Mutating a helical minibinder against a Bacteroidota protein phosphatase

The site on this Bacteroidota protein phosphatase mixes exposed nonpolar side chains with acidic and basic ones, spread over helices and loops. A binder has to cover the greasy surface while accommodating charges of both signs around it. All structures and binding effects here are computed, and none is measured.

Target sequence: MKTMVLPFPRSYWVIPGKLLAGHIPTGENMEASEKKIKNLIECGIRTFINLQGKDEVNFEGVPFLNYQAILKKFEKEYKIKLSFNRLSIPDFGITSTKNMKKILDTIDKSIGQGKPVYVHCWGGIGRTGTVVSCFLLRHGMANHDNVFKMIEYLRRSDPENHRLSPETPEQFEFVKNWKE

Starting binder, 94 residues: SLSIAIEYLVFAFRKLLKFVEDAIENGEPLSEKDEERIQEKFKMAYDYVKKKKGSDITLKELVDIAKKELGIDDDSEAFKILLKILEKGIEKDQ

Folding the sequences together gives this model.
């Protein structure tokens, strides 16, 4: 029951209570960012996987807020342990098979330790959709013929569900060729 | 491969058609920005198919492929609107 609640509209459960995907969990200011992170923690999230590059910038050349300080604040406030993992994929791009396996292994390990995962990029669509697609294939939750329809279903309540996920032809092709 | 590019085209076309269908259902006309986004997303699919095919392909050929693969047998209001938007995008690209 708790696992069906979304921390914010731009997110979706891949596995209720275990794996959540979405956009960067920050907002226009510190207060908004803290609220989004708090909502994630209240939904049960304990592990954050950031697919963005360390030096990634928005369209205006401005770096994204490093929310790790907020995580540290909430660790103290809630007396809990939170994990942050930067496992970058180039914006609008793909990654190596080895790096994707590492991302999926990190998700699986965290879930197996009872630590629900939030995986995100900037928009929660292209890179995130690529990772979620490969995750679904790895676990037999979808196959190469229906994986993108499964992503569409999972994203059905996302206000941006009209956007392609995965977003680019290269990301789509990566998923279609994914095998382990 | 060309078959994967065609699958991407069908995927993109279905999403764009759904977007137009939803706009009609909600009684909300598409903005100029919405139309530009539709054109940009279709162009990505168009360019991808063209690249894998290695030769020119017409808008009509691409739309016919998508229509066939999606089982579209009637030209809905949404389909007609989408096609008009895509035709405008091709004209701007020329």
């Amino acid at each position: 029951m708790k696992t069906m609640v979304l921390p914010f509209p731009r997110s979706y459960w891949v596995i209720p209570g275990k794996l959540l995907a979405g956009h960067i969990p920050t907002g226009e200011n510190m207060e908004a960012s803290e609220k989004k992170i708090k909502n994630l923690i209240e939904c049960g999230i304990r592990t954050f996987i950031n697919l963005q590059g360390k030096d990634e910038v928005n369209f205006e050349g401005v770096p994204f807020l490093n929310y790790q300080a907020i995580l540290k604040k909430f660790e103290k406030e809630y007396k809990i342990k939170l994990s942050f993992n930067r496992l970058s994929i180039p914006d609008f791009g793909i990654t190596s098979t080895k790096n994707m396996k590492k991302i999926l292994d990190t998700i699986d390990k965290s879930i197996g330790q009872g630590k629900p995962v939030y995986v995100h990029c900037w928009g929660g669509i292209g890179r995130t959709g690529t990772v979620v697609s490969c995750f679904l294939l790895r676990h037999g939750m979808a196959n190469h013929d229906n994986v993108f329809k499964m992503i569409e279903y999972l994203r059905r309540s996302d206000p941006e569900n009209h956007r392609l996920s995965p977003e680019t032809p290269e990301q789509f092709e990566f998923v279609k060729n994914w095998k382990e | 491969s060309l078959s994967i590019a065609i699958e991407y085209l069908v995927f993109a076309f279905r999403k764009l058609l759904k977007f137009v269908e939803d706009a009609i259902e909600n009684g909300e006309p598409l903005s100029e920005k919405d139309e530009e986004r539709i054109q940009e997303k279709f162009k990505m699919a168009y360019d991808y198919v063209k690249k894998k095919k290695g030769s020119d392909i017409t808008l009509k050929e691409l739309v016919d492929i998508a229509k066939k693969e999606l089982g579209i047998d009637d030209d809905s209001e949404a389909f007609k609107i989408l096609l008009k938007i895509l035709e405008k995008g091709i004209e701007k690209d020329q």

The binder's first helix lies across target F148, L164 and F172, and its second passes target E167, P169 and E173. Each mutant is built on and compared with the reference, the best design so far, which is initially the starting binder.

Mutant 1. The mutations are E to L at position 7, R to N at 14, K to R at 15 and R to N at 37. Binder E7 touches target F172 and pairs with K176, R14 and K15 both pair with target E152, and R37 grazes target H162. The model says this set weakens the interface, so it is dropped. Binder R15 keeps its salt bridge, but L7 offers only nonpolar contact and N14 hardly reaches target E152. Binder K41 also loses target E167. The missing salt bridges are a plausible cause.

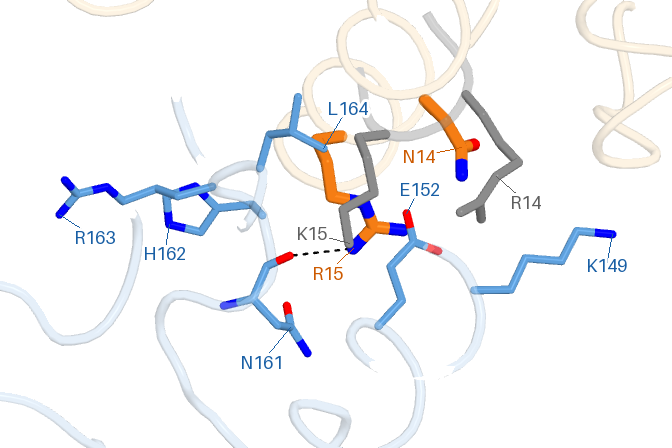
Binder K to R at 15 and R to N at 14 near target E152, H162 and L164, with old side chains gray, new ones orange and target residues blue. In every panel, a dashed line is a polar contact in that particular model; the text counts only contacts that most of the models share.

Mutant 2. Position 7 goes from E to F and position 8 from Y to S. Binder E7 pairs with target K176, while Y8 rests against target L164, T168, P169 and F172 and hydrogen-bonds to the E167 backbone. The pair leaves the predicted hold far looser and is discarded. No reliable placement emerges, so new contacts cannot be read. Serine is probably too small to replace the ring, though the lost charge may also matter.

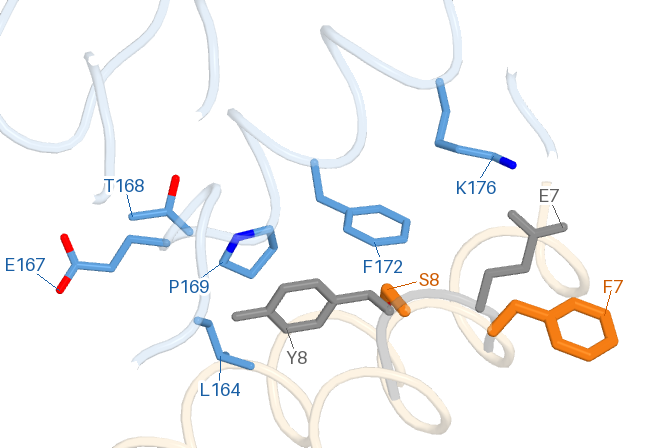
Binder Y to S at 8 and E to F at 7, overlaid on the reference pose near target L164, P169, F172 and K176.

Mutant 3. This combines S to A at position 1, Y to E at 8, F to Y at 11 and R to M at 37. Binder Y8 and F11 share target L164 and F172, and F11 also meets F148. Binder S1 and R37 only brush target E173 and H162, respectively. The combination is likely a large setback in predicted binding and is not kept. The model cannot place it with confidence. Putting a carboxylate and a hydroxyl against nonpolar surface may cost too much desolvation.

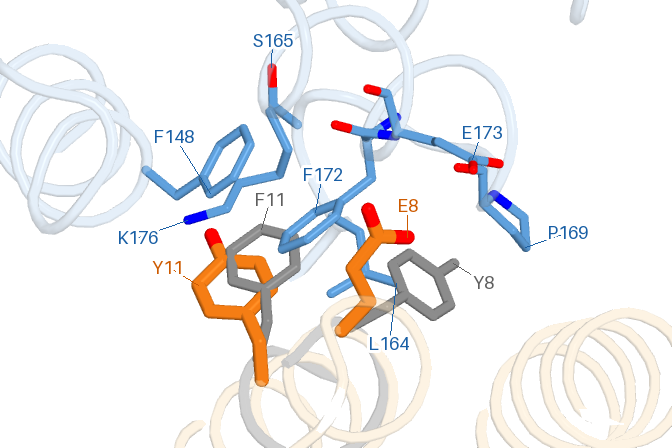
Binder F to Y at 11 and Y to E at 8, overlaid on the reference pose near target F148, L164 and F172.

Mutant 4. The mutations are A to M at position 12, R to E at 14, Y to R at 48 and K to N at 52. Binder A12 touches target L164, R14 pairs with target E152, Y48 leans on target P169, and both Y48 and K52 bond to target E173. With these present, the hold is expected to loosen sharply, and the reference stands. The bound geometry is uncertain. Removing the basic partners of both glutamates, and replacing one with an acid, could explain the loss.

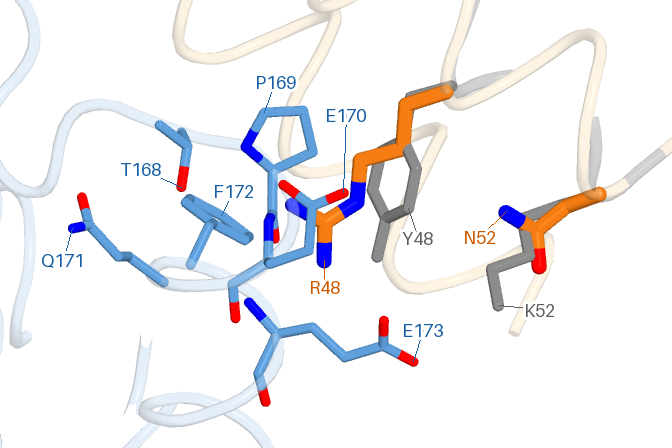
Binder Y to R at 48 and K to N at 52, overlaid on the reference pose near target P169 and E173.

Mutant 5. The only mutation is K to G at position 15. Binder K15 pairs with target E152, hydrogen-bonds to the N161 backbone and touches H162 and L164, while lying near the like-charged R155. The modeled complex suggests that glycine tightens binding, and this becomes the reference. G15 just grazes target H162. Binder K18 now reaches target N161 and H162, and F11 gains target K149, although I4 loses target F172. Relief of repulsion or crowding may outweigh the lost bonds, but the contacts do not settle it.

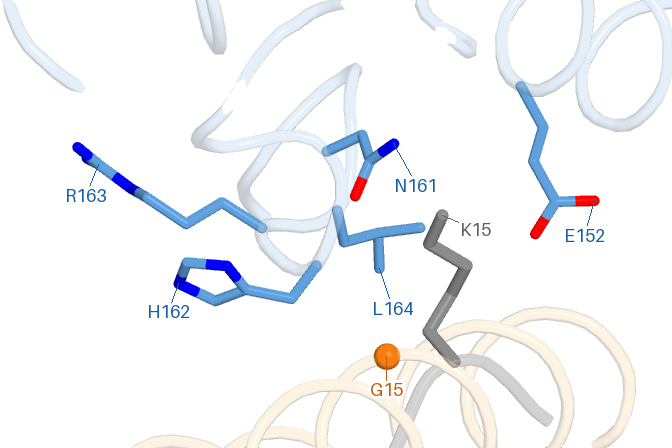
Binder K to G at 15 beside target E152, N161, H162 and L164.

Mutant 6. Position 11 goes from F to L and position 41 from K to R. Binder F11 currently contacts target F148, K149 and L164, and K41 pairs with target E167. The model says the pair strengthens the interface, and both are carried forward. L11 sits among target F148, L164 and F172, and binder I4 regains F172. R41 gives up the salt bridge to lie along target H162 and R163, hydrogen-bonding to the histidine's side chain and backbone. Either a better nonpolar fit or the new bonds could supply the gain.

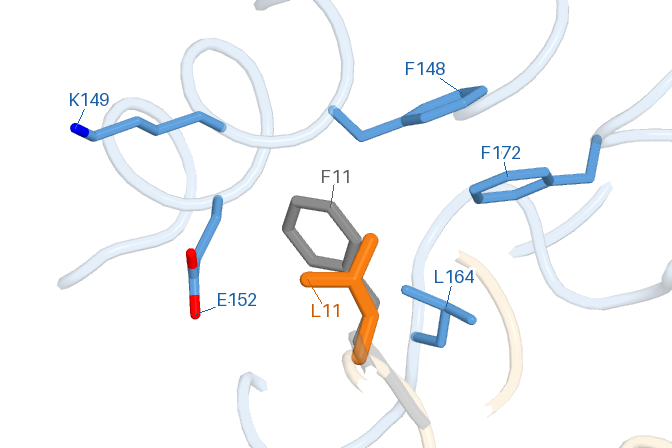
Binder F to L at 11 near target F148, L164 and F172.

Mutant 7. This carries E to F at position 7, Y to A at 8, K to E at 18 and F to Y at 19. Binder E7 and Y8 both touch target F172, with E7 also bridging to K176, while K18 and F19 flank target H162. The set leaves the computed hold much looser and is dropped. No trustworthy complex results. As in mutant 2, the ring at 8 and the acid at 7 disappear together, so their effects cannot be separated.

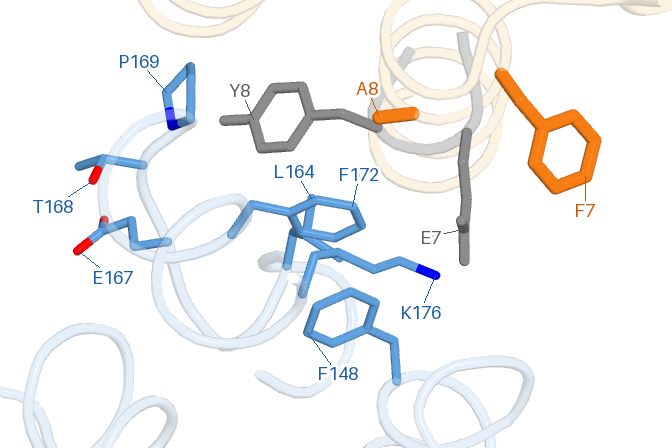
Binder Y to A at 8 and E to F at 7, overlaid on the reference pose near target L164, P169, F172 and K176.

Mutant 8. The mutation is R to S at position 41, where the arginine hydrogen-bonds to target H162 and touches R163. It is likely a setback for predicted binding, so R41 stays. Serine makes no lasting contact with the target. This isolates a contribution from the arginine, presumably because its length and hydrogen-bond donors let it engage the loop.

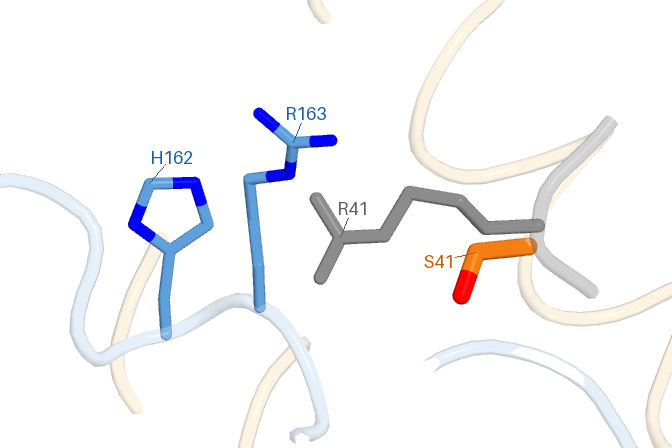
Binder R to S at 41 beside target H162 and R163.

Mutant 9. The mutations are E to L at position 7, F to L at 19, M to L at 44 and Y to E at 48. Binder E7 pairs with target K176, F19 touches target H162, M44 and Y48 cover target P169, and Y48 bonds to target E173. Given these changes, the hold is predicted to loosen greatly, and none is kept. The model finds no dependable arrangement. An acid beside target E173 and the loss of the bridge to K176 are both suspects.

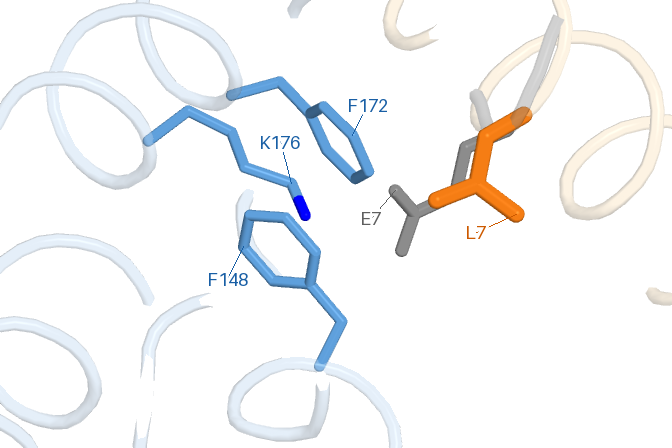
Binder E to L at 7, overlaid on the reference pose near target F148, F172 and K176.

Mutant 10. Position 48 goes from Y to F. The tyrosine lies against target P169 and E173 and hydrogen-bonds to the latter. The modeled complex suggests essentially no change in binding, and the reference keeps Y48. Phenylalanine preserves the packing without the hydrogen bond. The hydroxyl appears dispensable, perhaps because water serves the glutamate about as well.

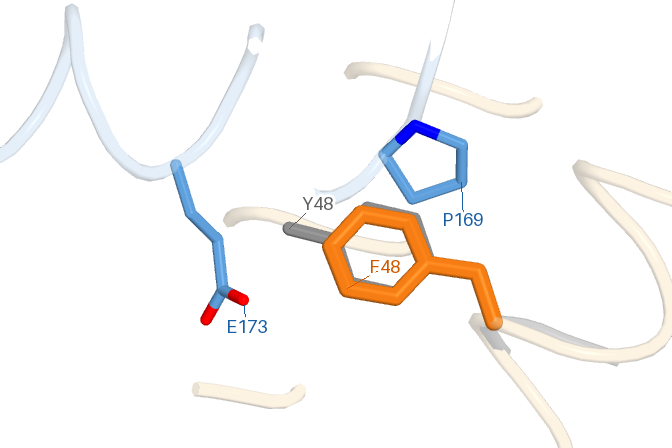
Binder Y to F at 48 against target P169 and E173.

Mutant 11. This combines I to L at position 4, E to S at 7, A to E at 12 and R to K at 41. Binder I4 and E7 contact target F172 and K176, A12 brushes target L164, and R41 bonds to target H162. The model says the set greatly weakens the interface, so it is discarded. L4 keeps the old contacts and adds target E173, but S7 disengages and E12 puts an acid against target L164. K41 trades the histidine bonds for target E167 and sits near the positive R163. Several of these changes could contribute.

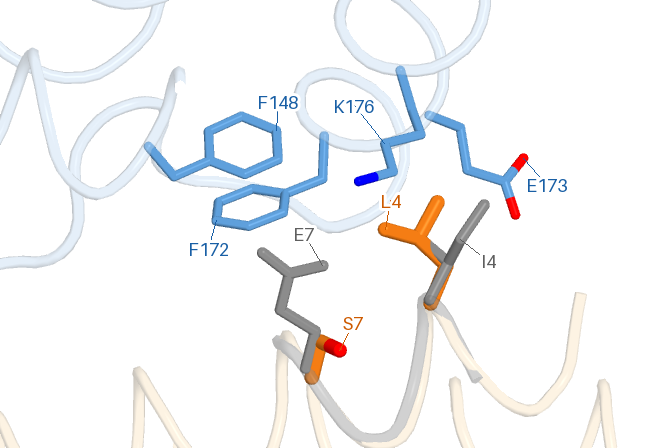
Binder I to L at 4 and E to S at 7 near target F172, E173 and K176.

Mutant 12. The mutation is A to T at position 12, where alanine only skims target L164. It leaves the predicted hold about as it was, and A12 is retained. Threonine makes the same marginal contact, suggesting room for a slightly larger side chain but little to gain from it.

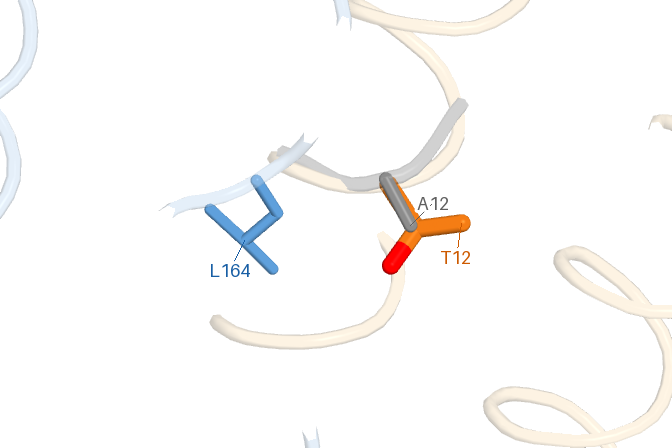
Binder A to T at 12 beside target L164.

Mutant 13. The mutations are D to E at position 34, R to D at 37, M to R at 44 and Y to F at 48. Binder D34 and R37 have no persistent target contacts in the reference. M44 and Y48 touch target P169, and Y48 bonds to E173. The set is likely an improvement in predicted binding and becomes the reference. D37 forms a salt bridge with target R163, possibly offsetting that residue's new closeness to binder R41. R44 pairs with target E167 while still covering P169. E34 stays unengaged, and F48 was neutral alone, so the new bridges are the probable source, though neither is tested separately.

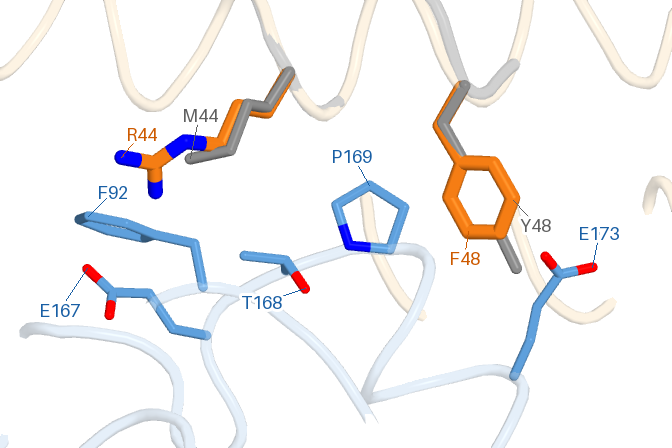
Binder M to R at 44 and Y to F at 48 near target E167, P169 and E173.

Mutant 14. This carries S to D at position 1, E to R at 7, Y to F at 8 and A to L at 12. Binder S1 and A12 graze target E173 and L164, respectively, E7 pairs with target K176, and Y8 bonds to the target E167 backbone. With these present, the hold is expected to loosen substantially, and the reference stands. D1 gains a backbone hydrogen bond to target E173, and L12 adds little. F8 keeps its packing but loses its hydrogen bond, and R7 faces the like-charged target K176. Binder R41 also loses its bonds to target H162, and L11 leaves target F148. Repulsion and lost polar anchoring may together shift the fit.

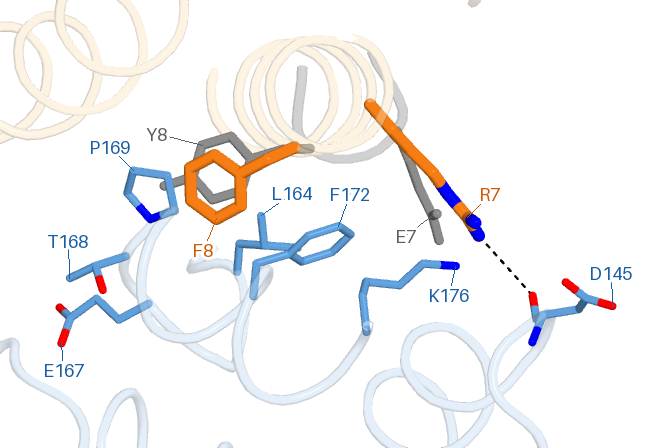
Binder Y to F at 8 and E to R at 7 near target E167, F172 and K176.

Mutant 15. The mutations are E to G at position 7, L to Y at 11, R to P at 41 and F to Q at 48. Binder E7 pairs with target K176, L11 contacts target F148, L164 and F172, R41 bonds to target H162, and F48 covers target P169. The modeling suggests far looser binding, so the set is dropped. No credible placement is found. Both helices lose interface side chains, and proline may additionally distort the second.

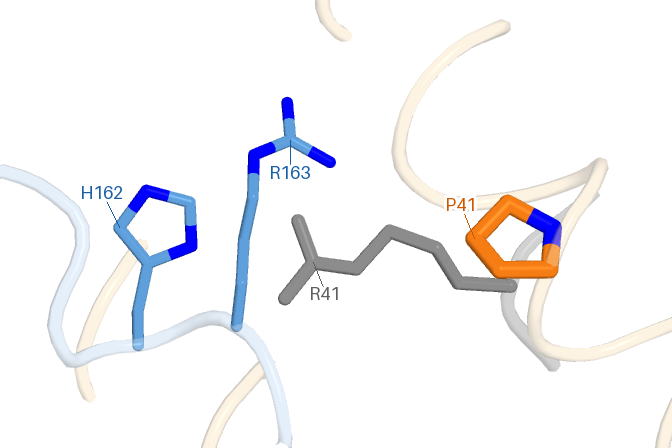
Binder R to P at 41, overlaid on the reference pose beside target H162 and R163.

Mutant 16. Position 8 goes from Y to I. The tyrosine spans target L164, E167, T168, P169 and F172 and hydrogen-bonds to the E167 backbone. The model says isoleucine severely weakens the interface, and Y8 stays. I8 reaches only target P169 and F172. Binder E7, L11 and R44 also lose contact with target F172, L164 and P169, respectively. Nonpolar character alone appears insufficient, and the tyrosine's reach and hydroxyl probably help seat its neighbors.

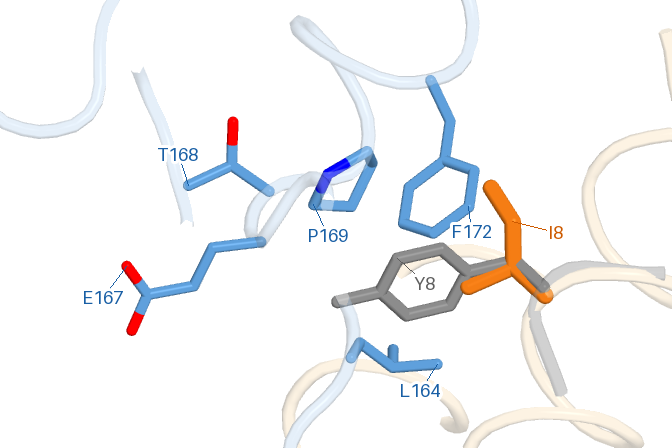
Binder Y to I at 8 near target L164, E167, T168, P169 and F172.

The best design is mutant 13, which has a confidently modeled interface and is predicted to bind far better than the start. It carries L11, G15, E34, D37, R41, R44 and F48.

Final binder: SLSIAIEYLVLAFRGLLKFVEDAIENGEPLSEKEEEDIQERFKRAYDFVKKKKGSDITLKELVDIAKKELGIDDDSEAFKILLKILEKGIEKDQ

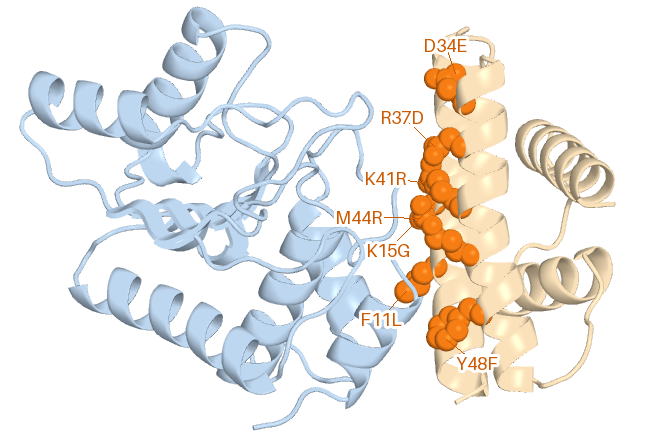
The whole final complex, with the target pale blue, the binder pale orange and side chains that differ from the start shown as orange spheres.

The predictions favor a nonpolar center built around binder Y8, which covers the target from L164 to F172 and bonds to its backbone. Every mutant replacing it fares far worse, although only isoleucine is tested alone. Binder L11 and I4 extend the cover over target F148 and F172, and F19 meets target H162. Position 48 accepts either F or Y against target P169.

Around that center, the predictions favor a long hydrogen-bond donor, R41, for target H162, and glycine over lysine at binder position 15. They also favor matched charges: binder E7 and D37 opposite target K176 and R163, and binder R14, R44 and K52 opposite target E152, E167 and E173. Support for these pairings comes only from combined mutations. The changes to avoid, on the same predictions, are losing the tyrosine at 8 or shortening the arginine at 41 and, less certainly, removing the acid at 7, placing polar groups against the nonpolar center, or setting acids opposite the target's glutamates.